Scientist: The target is a DUF3127 domain-containing protein: MDIKAKIEKIFPTHQVTGTFKKREFVVEFAENPQYPEYVKFECIQDKCDMLDNFSTGQEVTISFNLKGRKWTDPKNGEDRYFNTLQAWRINAESTAAPAPNGGGNTPPPPSANDEPDWLSEDSDDLPF

The starting design is a 77-residue minibinder: GEEEDDREIERVETEIITWVMQFAENNPDATVDDLFEFGLYLIGELAKPDSSPRVYRRLRMIARRVAREVLAFVRSD

Folding the sequences together gives this model.
Amino acid sequence: MDIKAKIEKIFPTHQVTGTFKKREFVVEFAENPQYPEYVKFECIQDKCDMLDNFSTGQEVTISFNLKGRKWTDPKNGEDRYFNTLQAWRINAESTAAPAPNGGGNTPPPPSANDEPDWLSEDSDDLPF
Amino acid sequence: GEEEDDREIERVETEIITWVMQFAENNPDATVDDLFEFGLYLIGELAKPDSSPRVYRRLRMIARRVAREVLAFVRSD
């Protein structure tokens, strides 16, 4: 699966066991700029080093596996669900957006949208 | 063969660590025994059903080690 997003935060690589390392990062995904989503991804093992080539604020395409597990606790019969987003490839979306540049100001977020839904409840005649 | 067995063990080990860590983070009261039992569940779900008894013994040892190491990692401050 692929997603286009902007890097929000890159965490350090952690050696979890003697044989396993992982590195987490967070991206901003905003189809509506007024309501961004912050989504945590992980890289494991040799993929941790991919993030050395990227910086906060940079727009990227992330190729990842959506991984999940269901487990039924034998003590009480409750189902539990686990998921993670495991990135295996990260590509720069644009060469014009290195994170430390001064030109990285996002456009004003509220320009896009605005049909205020809340008006239709107490008002008059609102457009659909 | 042995190379195929080693690849299977590595693949399943990576999955065990991934999900045992998620379990520990989402269950702050989990004990090392709870993590180990979860690891055993993962072996049953992820290992090929025709794996040799040697593969299952190695994976069980891995699940025990992973339970201790992951719990220490998640609970370190």
């Amino acid at each position: 699966m692929d997603i286009k997003a902007k890097i929000e935060k890159i965490f350090p690589t952690h050696q979890v066991t003697g044989t396993f390392k992982k590195r987490e990062f967070v991206v901003e995904f905003a189809e509506n700029p007024q309501y961004p989503e912050y989504v945590k991804f992980e890289c494991i093992q040799d993929k941790c080093d991919m993030l050395d080539n990227f910086s906060t604020g940079q727009e990227v395409t992330i190729s990842f596996n959506l991984k999940g597990r269901k487990w039924t606790d034998p003590k009480n019969g409750e189902d539990r669900y686990f998921n993670t987003l495991q990135a295996w490839r990260i590509n720069a979306e644009s060469t014009a957006a290195p994170a430390p540049n001064g030109g990285g100001n996002t456009p004003p977020p509220p320009s896009a949208n605005d049909e205020p839904d809340w008006l239709s409840e107490d008002s008059d005649d609102l457009p659909f | 063969g042995e190379e195929e067995d080693d690849r299977e063990i590595e693949r399943v080990e990576t999955e065990i660590i991934t999900w045992v860590m998620q379990f520990a983070e989402n269950n702050p009261d989990a004990t090392v025994d709870d993590l180990f039992e979860f690891g055993l569940y993962l072996i049953g779900e992820l290992a090929k059903p025709d794996s040799s008894p040697r593969v299952y013994r190695r994976l069980r040892m891995i699940a025990r080690r992973v339970a201790r190491e992951v719990l220490a990692f998640v609970r370190s401050d």

How does it sit?

Colleague: Helix 1 lies across the target's strands, helix 2 meets target R69 and W71, and helix 3 reaches target H14 through G18. All structures and binding effects here are computed and would need experimental confirmation. Each mutant is made from, and compared with, the best design so far, the template.

Scientist: In E15→N/F23→Y, binder E15 starts out salt-bridged to target K67, and F23 rests against target W71 and F82. Is affinity gained or lost?

Colleague: Predicted affinity drops. Y23 keeps both aromatic partners, while N15 hardly reaches target K67. The lost bridge may be responsible, but the substitutions aren't separated.

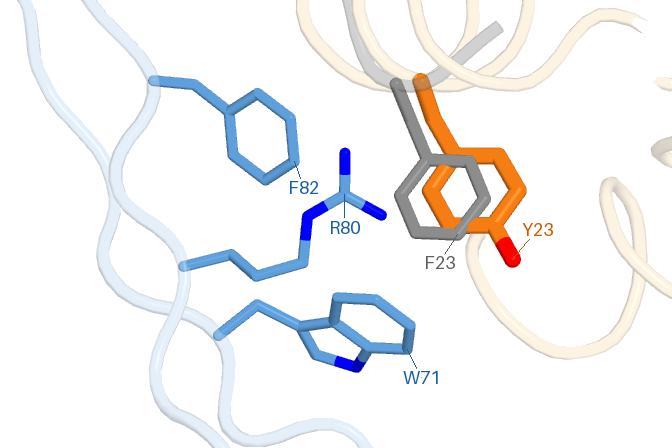
Binder F23→Y beside target W71, R80 and F82, with the old side chain gray, the new orange and target residues blue. Each close-up shows one of several predicted models, with close polar atoms joined by dashes; some don't hold up in repeat predictions, and the text doesn't count them.

Scientist: Summarise the effect of E15→W, replacing that same partner of target K67.

Colleague: Reduced binding is predicted. Tryptophan lies against target K67 and Q86, which apparently cannot compensate for the charge pair.

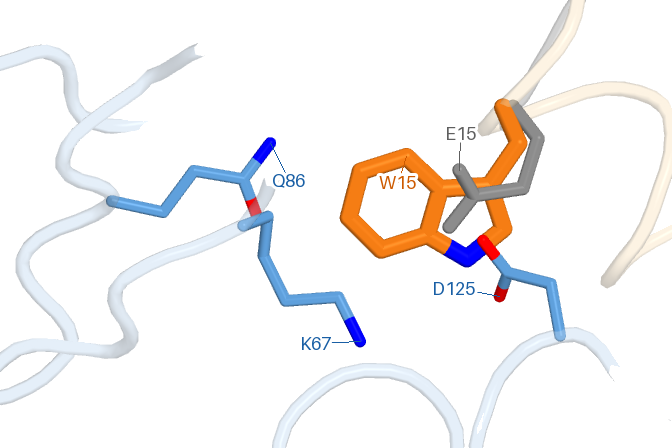
Binder E15→W near target K67, Q86 and D125.

Scientist: Binder L46, in helix 2, leans on target R69. Is L46→K beneficial, detrimental or neutral?

Colleague: Detrimental, as modelled. No reliable pose emerges, so repulsion between lysine and the target's arginine is only a guess.

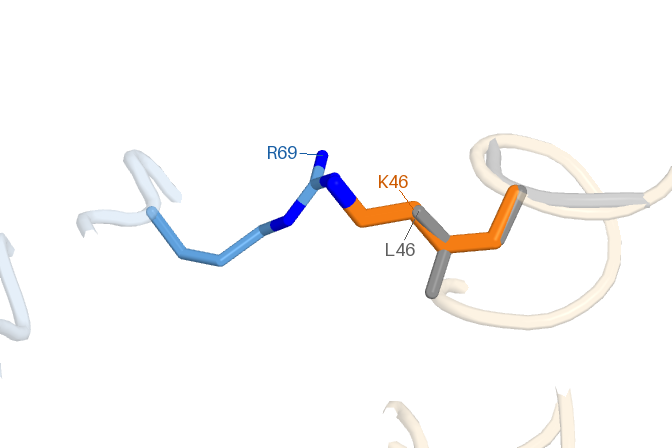
Binder L46→K overlaid on the template's pose, beside target R69.

Scientist: How does Q22→Y/F23→Y affect recognition? Both original residues touch target F82, and F23 also meets target W71.

Colleague: Predicted recognition suffers, and the binder's placement is uncertain. Both mutants containing Y23 fare worse, but neither isolates it.

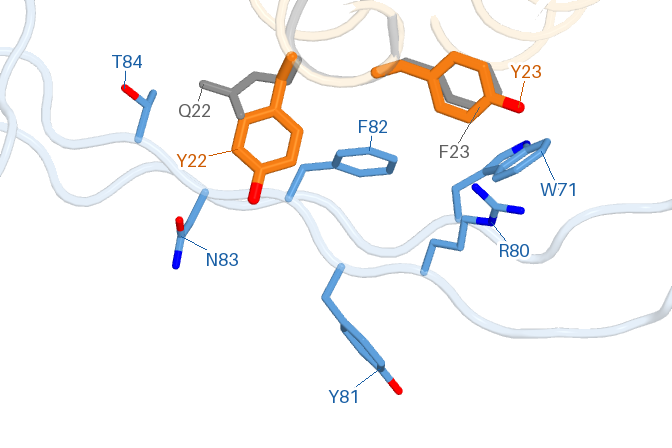
Binder Q22→Y/F23→Y overlaid on the template's pose, near target W71, F82 and N83.

Scientist: Binder W19, in helix 1, spans target K67 to R69 and F82 to T84. What happens with W19→Y?

Colleague: Binding is expected to fall. Tyrosine hydrogen-bonds to the target's G68 backbone and retains target R69 and F82, but loses the rest. Its smaller ring probably covers the two strands less well.

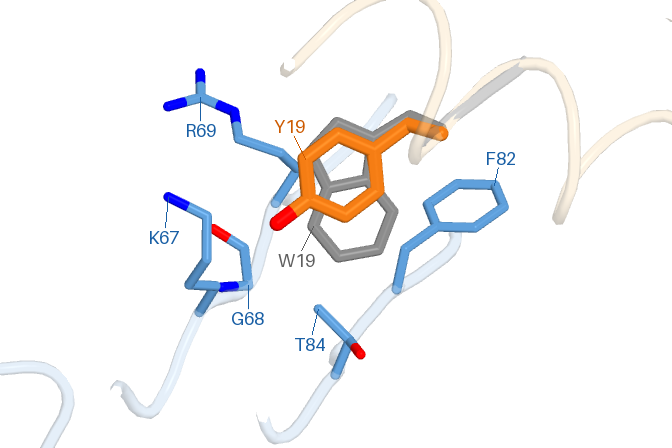
Binder W19→Y among target K67, G68, R69, F82 and T84.

Scientist: E15→W/I17→F replaces the binder's partners for target K67 and F20, respectively. Does affinity rise or fall?

Colleague: It falls sharply in the prediction, with no dependable pose. W15 is already unfavorable alone, and extra bulk at 17 may compound the problem.

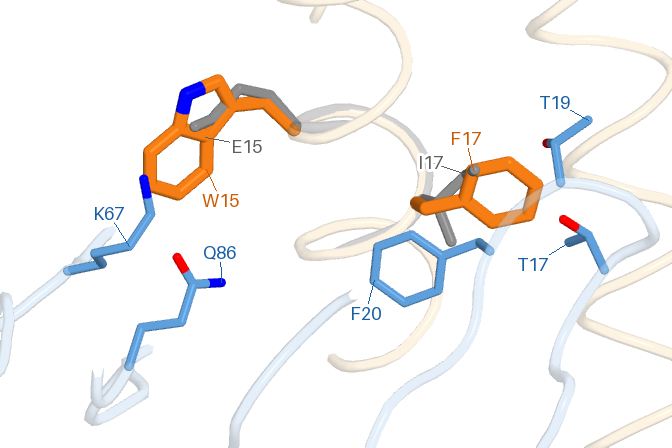
Binder E15→W/I17→F overlaid on the template's pose, near target F20 and K67.

Scientist: Sum up I17→A, at that same helix 1 contact with target F20.

Colleague: Enhanced binding is predicted, making this the template. Alanine still touches target F20, although binder Q22 leaves target F82. A small side chain may let the helix settle more comfortably.

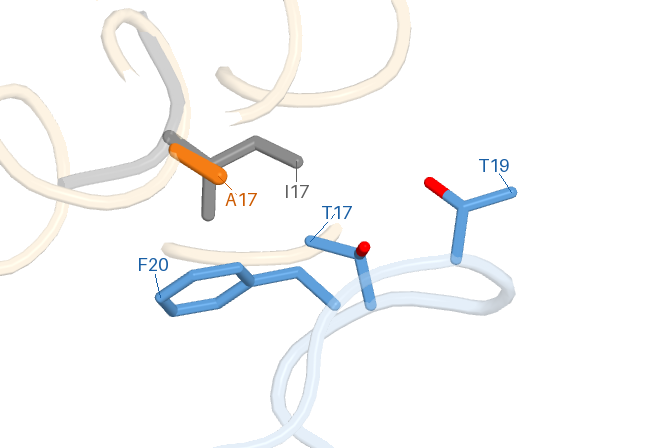
Binder I17→A beside target T17, T19 and F20.

Scientist: Binder E69, in helix 3, touches target T17 and hydrogen-bonds to the target's G18 backbone. Which label fits E69→N?

Colleague: Strongly detrimental, by prediction. Asparagine bonds to the target's V16 backbone instead. Despite new contacts elsewhere, binder F73 loses target V16, and binder Y41 loses its bond to target K70. The shorter side chain probably cannot reach the original anchor.

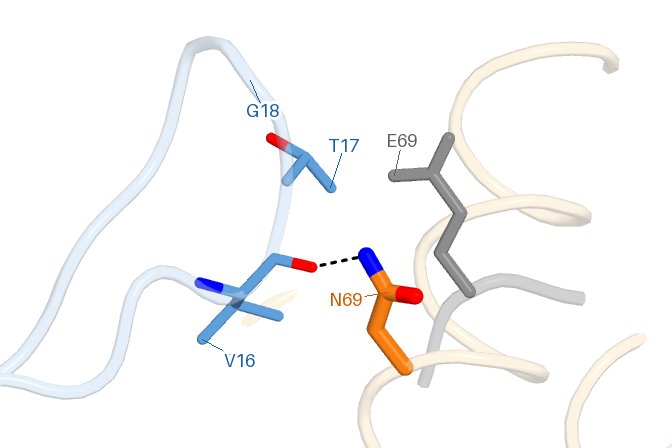
Binder E69→N beside target V16, T17 and G18.

Scientist: Binder N26 only grazes target F82, and binder E45 only grazes target R69. How is recognition with N26→E/E45→Q?

Colleague: Modelled recognition improves, and both substitutions join the template. E26 forms a salt bridge with target R80 and rests on target F82, while Q45 hydrogen-bonds to target R69 and the K70 backbone. Either set of polar contacts could explain the gain.

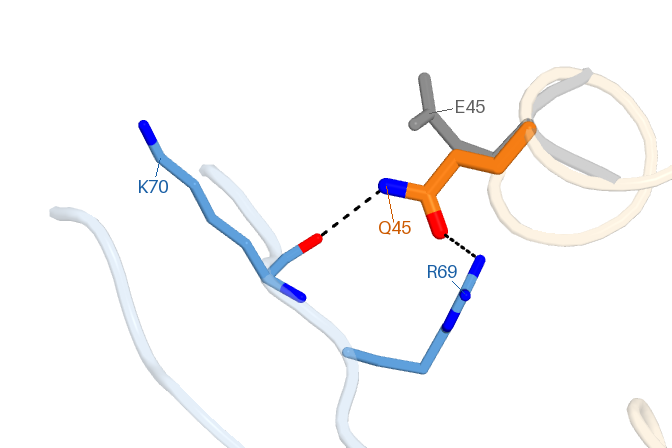
Binder E45→Q beside target R69 and K70.

Scientist: What happens with E69→V, replacing the glutamate that meets target T17 and G18?

Colleague: Computed binding goes down steeply. Valine scarcely reaches target V16, the pose shifts, and binder E26 loses its bridge. Both replacements at 69 suggest that glutamate's reach and hydrogen bonding help position the binder.

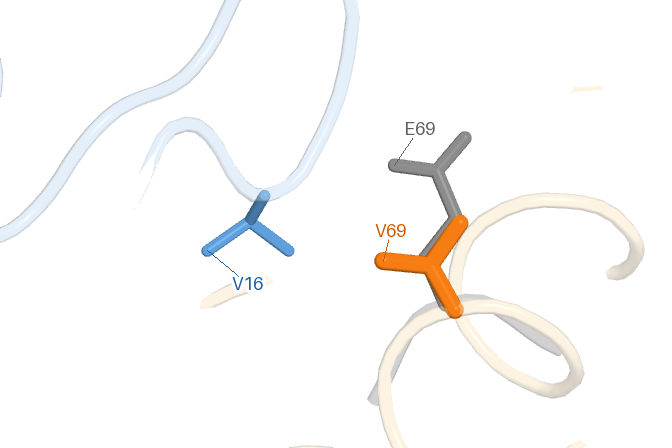
Binder E69→V near target V16.

Scientist: Binder M21, in helix 1, currently contacts target V16. Does M21→L gain or lose affinity?

Colleague: It gains predicted affinity and becomes the template. Leucine meets both target V16 and K22, and binder E25 no longer sits close to target E24. Better fit or less repulsion could contribute.

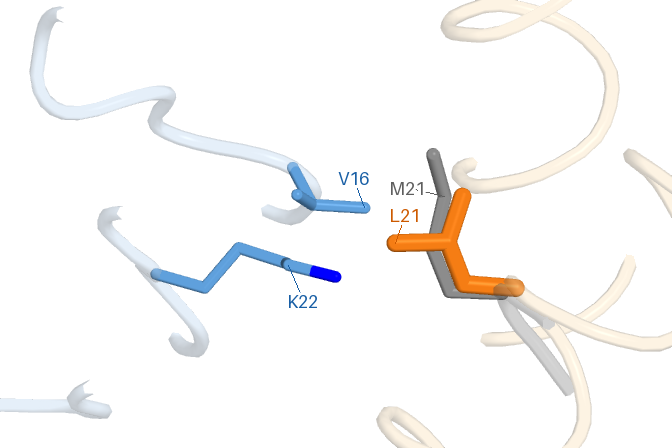
Binder M21→L beside target V16 and K22.

Scientist: Summarise T18→M/Y41→G. Binder T18 skims target F20, E42, T84 and Q86, while Y41 contacts target W71 and bonds to the target's T72 backbone.

Colleague: Predicted binding is about unaltered, so the template stays. M18 engages target F20 and K67, G41 has no stable contact, and binder E26 loses its bridge. Gains and losses may cancel.

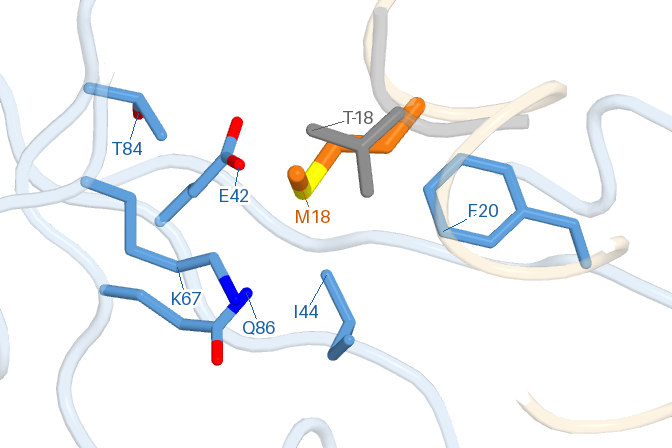
Binder T18→M near target F20, I44 and K67.

Scientist: Binder T14 sits against target F20. How would you label T14→I?

Colleague: Neutral in the prediction, and it isn't kept. Isoleucine only brushes target F20, I44 and Q45, so its added hydrophobic surface probably goes unused.

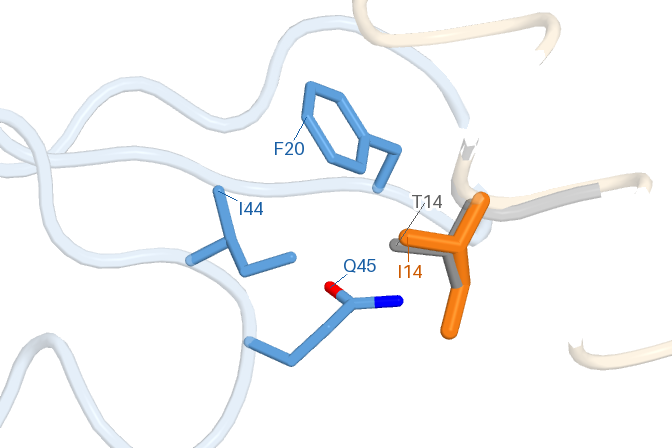
Binder T14→I near target F20, I44 and Q45.

Scientist: In helix 3, binder V70 lightly touches target V16 and T17, while F73 lies on target H14 and V16. What does V70→Q/F73→Q do to recognition?

Colleague: It is predicted to suffer greatly. Q70 merely grazes target V16, and Q73 target H14. Losing the aromatic packing is a plausible cause, though neither substitution appears alone.

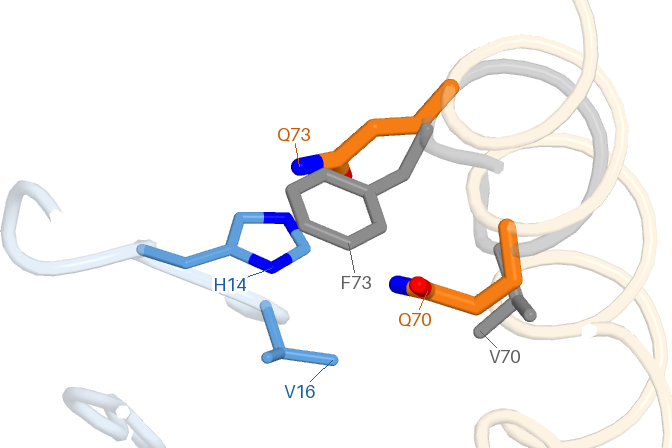
Binder V70→Q/F73→Q beside target H14 and V16.

Scientist: What happens with T18→I/D77→Q? Binder T18 has only glancing contacts, including target F20, and the terminal D77 has no steady partner.

Colleague: Binding is expected to rise, and this becomes the template. I18 nestles against target F20, while Q77 just brushes target H14. That hints at hydrophobic packing at 18, but the gain belongs to the pair.

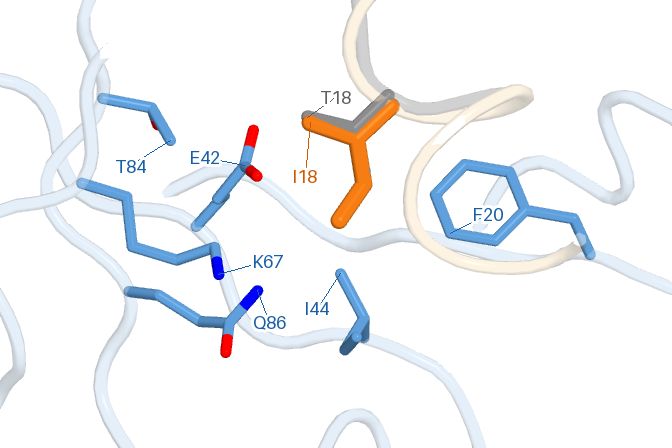
Binder T18→I near target F20, E42 and I44.

Scientist: Binder N27, in a loop, hydrogen-bonds to target R80. Does N27→D gain or lose affinity?

Colleague: Neither, as computed, so the template stands. Aspartate hardly contacts target R80, while binder F23 picks up that residue. An opposite charge apparently adds little without suitable geometry.

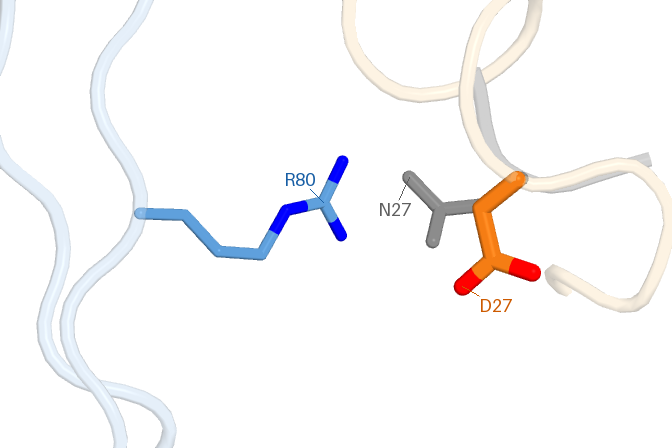
Binder N27→D beside target R80.

Scientist: Sum up E13→F/K48→R. Binder E13 hydrogen-bonds to target T19, and K48, in a binder loop, skims target D125.

Colleague: Essentially unaltered binding is predicted, and neither is kept. F13 lies against target T19 and F20, binder T14 loses target F20, and R48 finds no lasting partner. This looks like an even exchange of contacts.

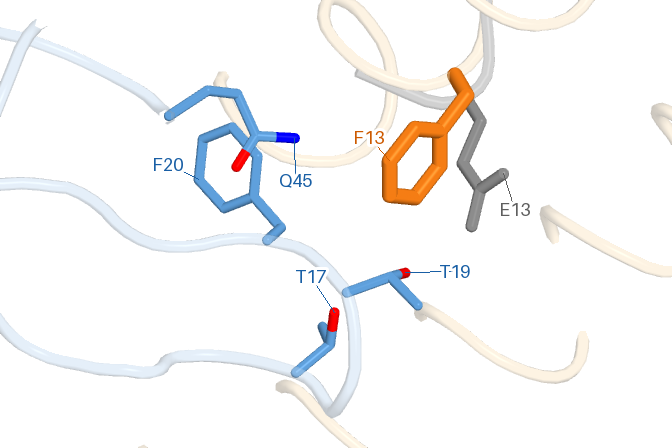
Binder E13→F near target T19 and F20.

Scientist: Which design is best overall?

Colleague: The one carrying I17→A/T18→I/M21→L/N26→E/E45→Q/D77→Q, with a confidently modelled interface and far better predicted binding than the start: GEEEDDREIERVETEIAIWVLQFAEENPDATVDDLFEFGLYLIGQLAKPDSSPRVYRRLRMIARRVAREVLAFVRSQ

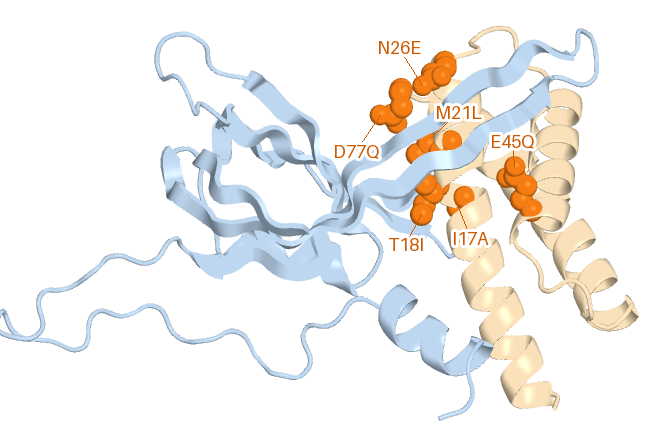
The final complex, with the target pale blue, the binder pale orange and side chains that differ from the start as orange spheres.

Scientist: What does this target want from a binder?

Colleague: The predictions favor tryptophan at binder 19 spanning the strands, with aromatics at 23, 38 and 41 around target W71 and F82. Along helix 1, they favor small alanine at 17, leucine at 21 and, probably, isoleucine at 18 against target F20. In helix 3, phenylalanine at 73 appears to suit target H14 and V16.

The preferred polar anchors are binder E15 for target K67 and binder E69 for the target's G18 backbone. Binder E26 and Q45, favored as a pair, add links to target R80 and the K70 backbone.

The predictions argue against shortening 69, removing the charge at 15, shrinking the ring at 19 or putting lysine at 46. They also disfavor paired tyrosines at 22 and 23, paired glutamines at 70 and 73 and, less certainly, extra bulk at 17.